The target is a YCII-related domain-containing protein from Micrococcales.

Target sequence: MIVVECAFTDHPSRLELRPRHRELLAELKEEGVLVDAGPFPDGTGSICVFSADQERVDEALAADPYFSCEGVRVVAVRQVDALFGT

Starting antibody Fv, numbered sequentially along each chain: VH: EVQLVESGGGLMRPGGSLKLSCAASGFDFDVFYLSWVRQTPEKRLEWVAYINNLTGSIYYADTEKGRFTISRDNAKNTLYLQLSSLKIEDTAMYYCVRLSRTEIEGIYWGQGTSVTVSS VL: DIKMTQSPSSMYASLGERVTFTCKASQDIKGYLSWFQQRPGKSPKTLIYRTSNLQDGVPSRFSGSGSGQDYSLTISSLEYEDMGVYFCLQNYRSSVTFGGGTKLELK

All structures and binding outcomes here are predictions from modelling, not measurements.

## Mutant 1

As a result of heavy-chain I58K and T102N and light-chain S94I, predicted affinity increases. In CDR-L3, I94 gives up serine's hydrogen bond to target E55 but packs against both E55 and E59, keeping the backbone hydrogen bond to E59. Heavy-chain N102 lies against target A63 and P65 as threonine did, and position 58 makes no lasting contact either way. Elsewhere, heavy-chain N52 and T55 gain packing on target D58 and V77, respectively. Broader packing may explain the gain, though no single mutation can be credited. This mutant becomes the parent sequence.

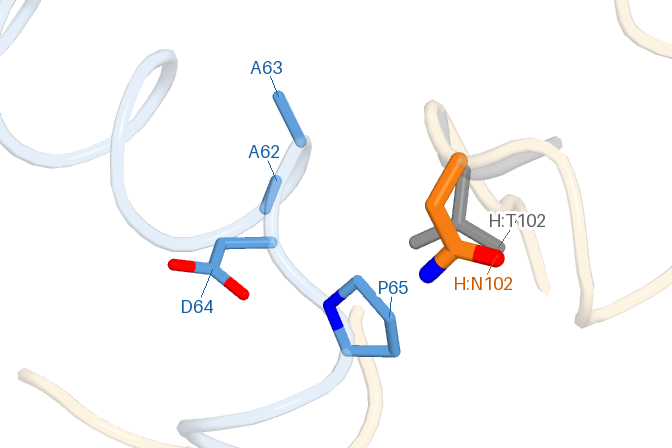
Heavy-chain T102N beside target A62, A63, D64 and P65, with the old side chain gray, the new one orange and the target blue. Throughout, dashed lines are the polar contacts of just the one model drawn; the discussion ignores those that don't recur across predictions.

## Mutant 2

With heavy-chain Y33F, N52E and E103Q, predicted binding deteriorates sharply, and no reliable complex emerges. In the parent sequence, Y33 hydrogen-bonds to the backbone of target A62, N52 hydrogen-bonds to target D58, and E103 forms a salt bridge with target R20. The mutations remove a hydroxyl, put an acid beside D58 and neutralize R20's partner. Any of these could contribute, and all are dropped.

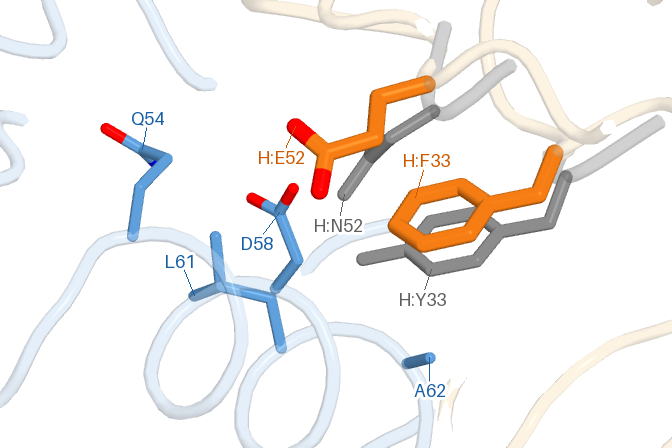
Heavy-chain Y33F and N52E, laid onto the parent's pose, near target Q54, D58, L61 and A62.

## Mutant 3

Carrying light-chain Y32F, the antibody is predicted to bind much like the parent sequence. Either ring at this CDR-L1 position rests on target A63, suggesting that the hydroxyl adds little. Tyrosine stays.

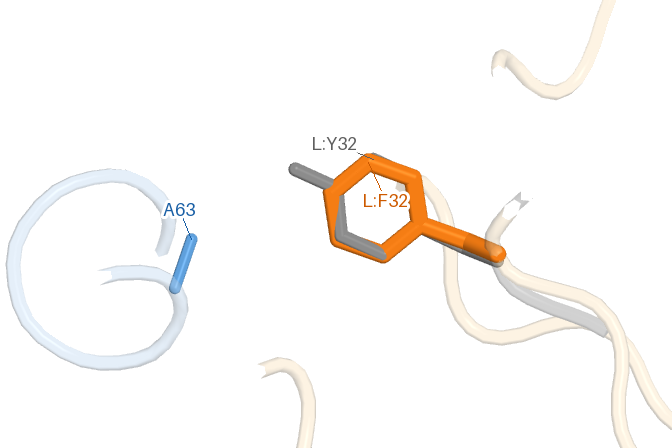
Light-chain Y32F beside target A63.

## Mutant 4

The heavy-chain S57L mutation decreases predicted affinity. Serine in CDR-H2 donates a hydrogen bond to target D58, which leucine cannot do. Leucine leans on target Q54 instead, and heavy-chain Y59 loses its packing on D58. The new contact apparently fails to repay these losses, so serine stays.

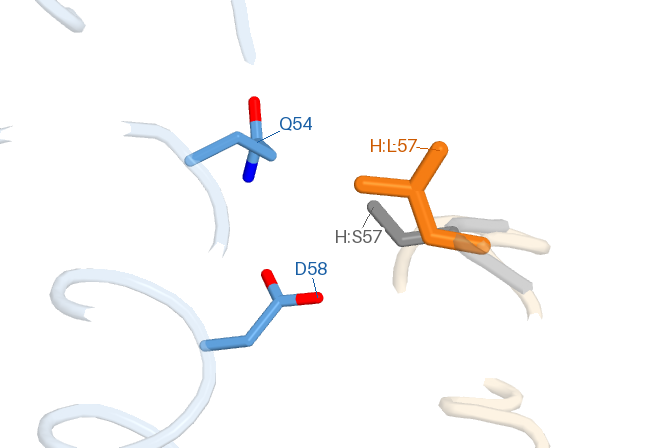
Heavy-chain S57L with target Q54 and D58.

## Mutant 5

As a result of heavy-chain S57R, predicted affinity falls. Arginine might seem a natural partner for target D58, but it only packs against D58 and Q54, with no salt bridge to replace serine's hydrogen bond. Heavy-chain N102 also loses contact with target A63. A short, well-placed donor seems to matter more here than complementary charge, and the mutation is dropped.

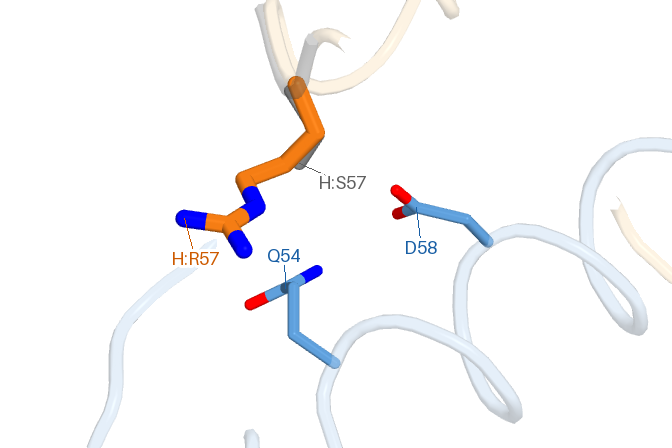
Heavy-chain S57R with target Q54 and D58.

## Mutant 6

With heavy-chain T55I and S57A, modelled binding is weaker than in the parent sequence. Both original hydroxyls hydrogen-bond to target D58. I55 keeps contact with target V77 and reaches Q54 but leaves D58, while A57 only grazes Q54 and D58. Depriving the carboxylate of these donors is the likely cost, and neither mutation is kept.

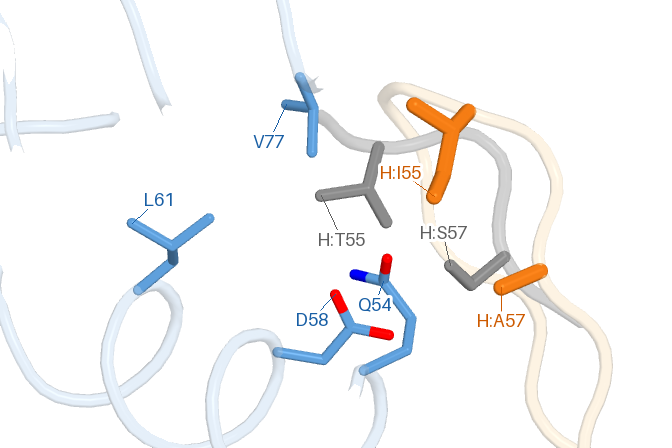
Heavy-chain T55I and S57A among target Q54, D58, L61 and V77.

## Mutant 7

Given heavy-chain L54P and light-chain I94S, the antibody is predicted to bind more loosely. L54 sits against the hydrophobic target residues F67 and V74, whereas proline merely brushes V77 and may also constrain CDR-H2. The light-chain reversion restores the hydrogen bond to target E55 but loses packing on E59. Both mutations shed nonpolar contact, so either could be responsible. The parent sequence stands.

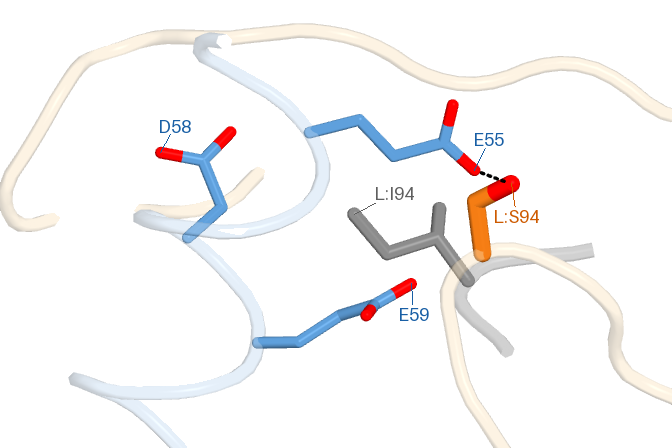
Light-chain I94S beside target E55, D58 and E59.

## Mutant 8

The heavy-chain N52F mutation increases predicted affinity. Asparagine hydrogen-bonds to and packs against target D58. Phenylalanine gives up that bond but extends the packing across D58, L61 and A62 on the target helix. Covering this partly nonpolar surface probably outweighs the lost bond, especially as neighboring CDR-H2 hydroxyls remain available to D58. F52 joins the parent sequence.

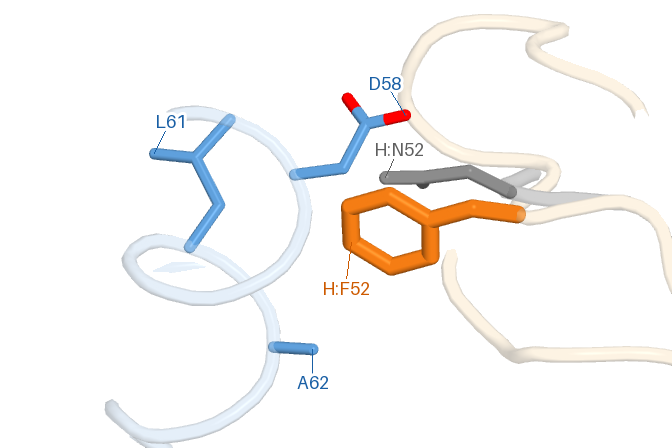
Heavy-chain N52F against target D58, L61 and A62.

## Mutant 9

After heavy-chain I104T and light-chain Y32K, predicted affinity holds. T104 loses isoleucine's contact with target P65, and light-chain position 32 trades a glancing contact with target A63 for one with E59. Heavy-chain Y33, F52 and L54 lose some packing on target A62 or L61. Meanwhile, hydrogen bonds appear from heavy-chain S57 to target Q54, heavy-chain R101 to target S68, and the light-chain I94 backbone to target E55. These shifts may cancel out, and neither mutation is kept.

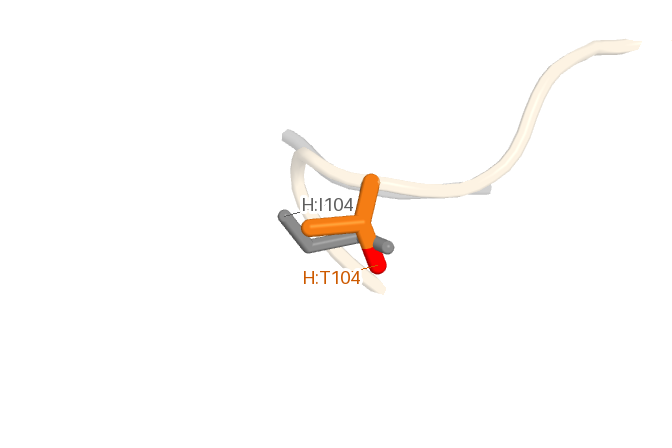
Heavy-chain I104T, with the parent laid onto the mutant's pose and no target residue close enough to draw.

## Mutant 10

With light-chain I94V and S95R, predicted binding stays level with the parent sequence. Valine preserves the packing on target E55 and E59 and the backbone hydrogen bond, while position 95 has no stable contact before or after. Light-chain Y32 settles on target A63, and light-chain R50 comes near the like-charged target R20. A smaller branched residue appears adequate at 94, but the parent sequence is retained.

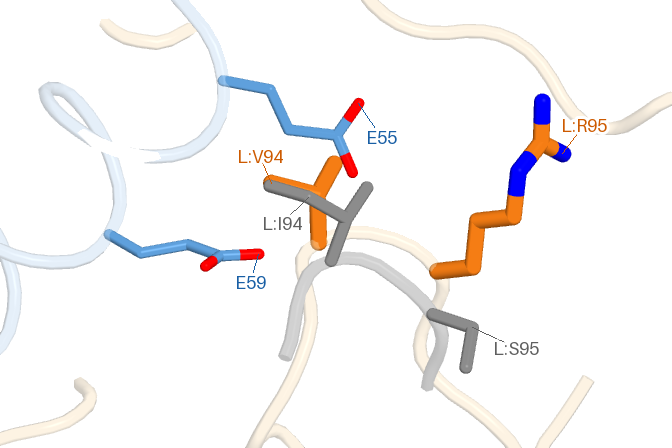
Light-chain I94V and S95R near target E55 and E59.

## Mutant 11

Carrying heavy-chain T55S and I104V, the antibody is predicted to bind more tightly. S55 keeps the hydrogen bond to target D58 and packs on Q54, where threonine packed on D58 and V77. V104 still meets target P65. Light-chain Y32 gains packing on target A63 and light-chain R50 approaches target R20, but both shifts also occur in mutant 10 without benefit. The smaller side chains may seat better, though the contacts do not clearly explain the gain. Both mutations enter the parent sequence.

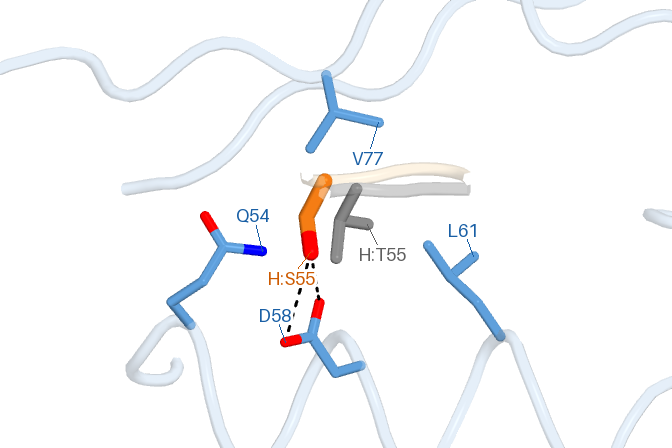
Heavy-chain T55S among target Q54, D58, L61 and V77.

## Mutant 12

Together, heavy-chain D30G and E105I leave predicted affinity essentially unchanged. Position 30 in CDR-H1 has no persistent contact in either form. In CDR-H3, isoleucine replaces glutamate's hydrogen bond to target S68 with a faint touch, and heavy-chain Y59 loses packing on target D58. The S68 bond seems dispensable, but neither mutation is carried forward.

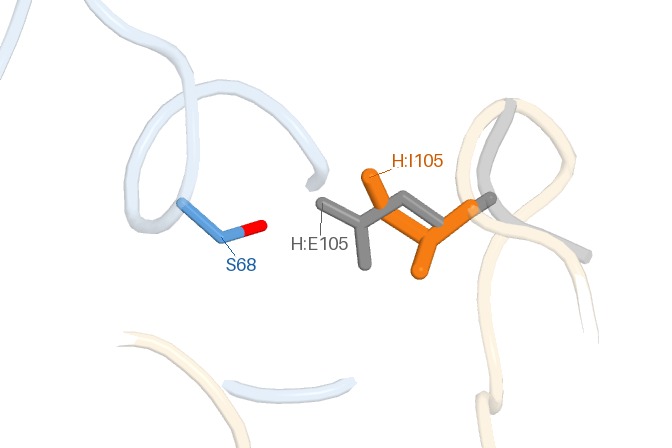
Heavy-chain E105I beside target S68.

## Mutant 13

After heavy-chain E105I and light-chain Y32F and S95K, predicted affinity holds. I105 again loses the hydrogen bond to target S68, F32 packs on target A63 as tyrosine does, and K95, like serine, finds no steady partner. This supports reading these positions as tolerant. The parent sequence is unchanged.

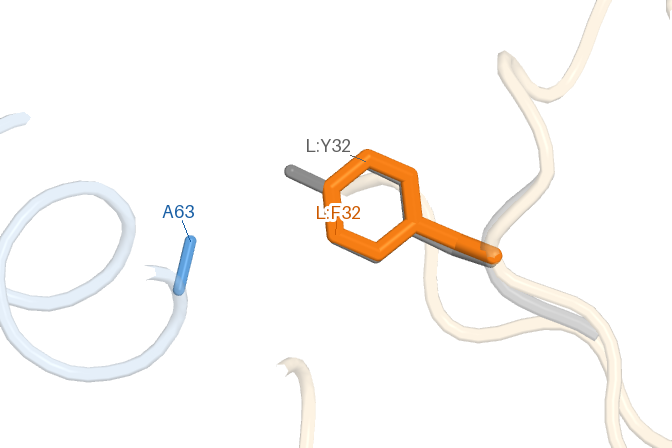
Light-chain Y32F next to target A63.

## Mutant 14

With heavy-chain F52L and R101T, predicted binding is far weaker, and the mutant has no dependable pose. In the parent sequence, F52 covers target D58 and A62, while R101 lies along target E59, A62 and A63 and hydrogen-bonds to the E59 backbone. Shrinking both plausibly removes much of the grip on this helix, although their separate shares are unknown. Both mutations are dropped.

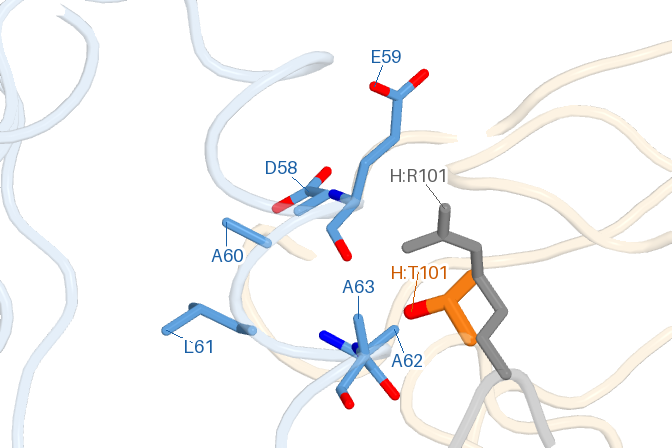
Heavy-chain R101T, laid onto the parent's pose, with target D58, E59, A60, L61, A62 and A63.

## Mutant 15

Given heavy-chain S57Y and E103D, the antibody is predicted to bind more loosely. Tyrosine has a hydroxyl, yet it packs on target Q54 and loses serine's hydrogen bond to D58. Aspartate keeps glutamate's charge but loses the salt bridge to target R20, presumably because it is too short. Reach seems to matter as much as functional group, though the two effects cannot be separated. Neither mutation is kept.

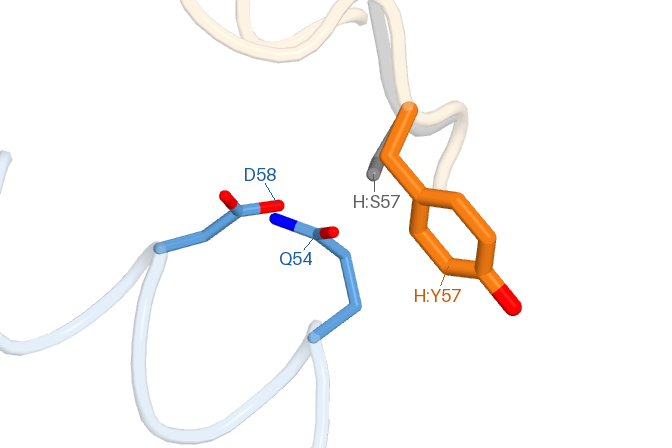
Heavy-chain S57Y with target Q54 and D58.

## What the predictions favor

The best design is mutant 11, carrying heavy-chain N52F, T55S, I58K, T102N and I104V and light-chain S94I. It is predicted to bind far better than the starting antibody, with moderate confidence in the modelled interface.

Final sequence: VH: EVQLVESGGGLMRPGGSLKLSCAASGFDFDVFYLSWVRQTPEKRLEWVAYIFNLSGSKYYADTEKGRFTISRDNAKNTLYLQLSSLKIEDTAMYYCVRLSRNEVEGIYWGQGTSVTVSS VL: DIKMTQSPSSMYASLGERVTFTCKASQDIKGYLSWFQQRPGKSPKTLIYRTSNLQDGVPSRFSGSGSGQDYSLTISSLEYEDMGVYFCLQNYRISVTFGGGTKLELK

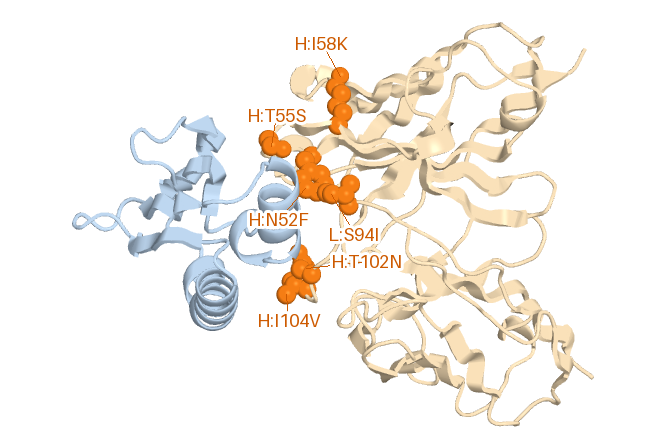
The final complex, with the target pale blue, the antibody pale orange and side chains that differ from the start as orange spheres.

The predictions favor a binder centered on the target helix from Q54 to A63. Target D58 is best served by hydroxyls at heavy-chain 55, 57 and 59. Serine at 57 is the clearest preference, since every mutant replacing it loses that hydrogen bond and is predicted to bind less well. Next to this polar cluster, the models favor an aromatic ring at heavy-chain 52 over target D58 and A62, and retain leucine at 54 against target L61 and V74.

Evidence from combined mutations supports keeping heavy-chain Y33, the long R101 along the helix, and a glutamate at 103 that can reach target R20. Branched nonpolar residues suit light-chain 94, against target E55 and E59, and heavy-chain 104, against target P65. Light-chain 32 and 95 and heavy-chain 30 and 105 appear tolerant but offer no predicted gain. The salt bridges from heavy-chain D28 to target R73 and light-chain R93 to target E59 remain untested.

The predictions argue against bulk at heavy-chain 57, stripping the hydroxyls around target D58, and shrinking heavy-chain 52 and 101 together. More tentatively, they disfavor an acid at heavy-chain 52 and proline at 54.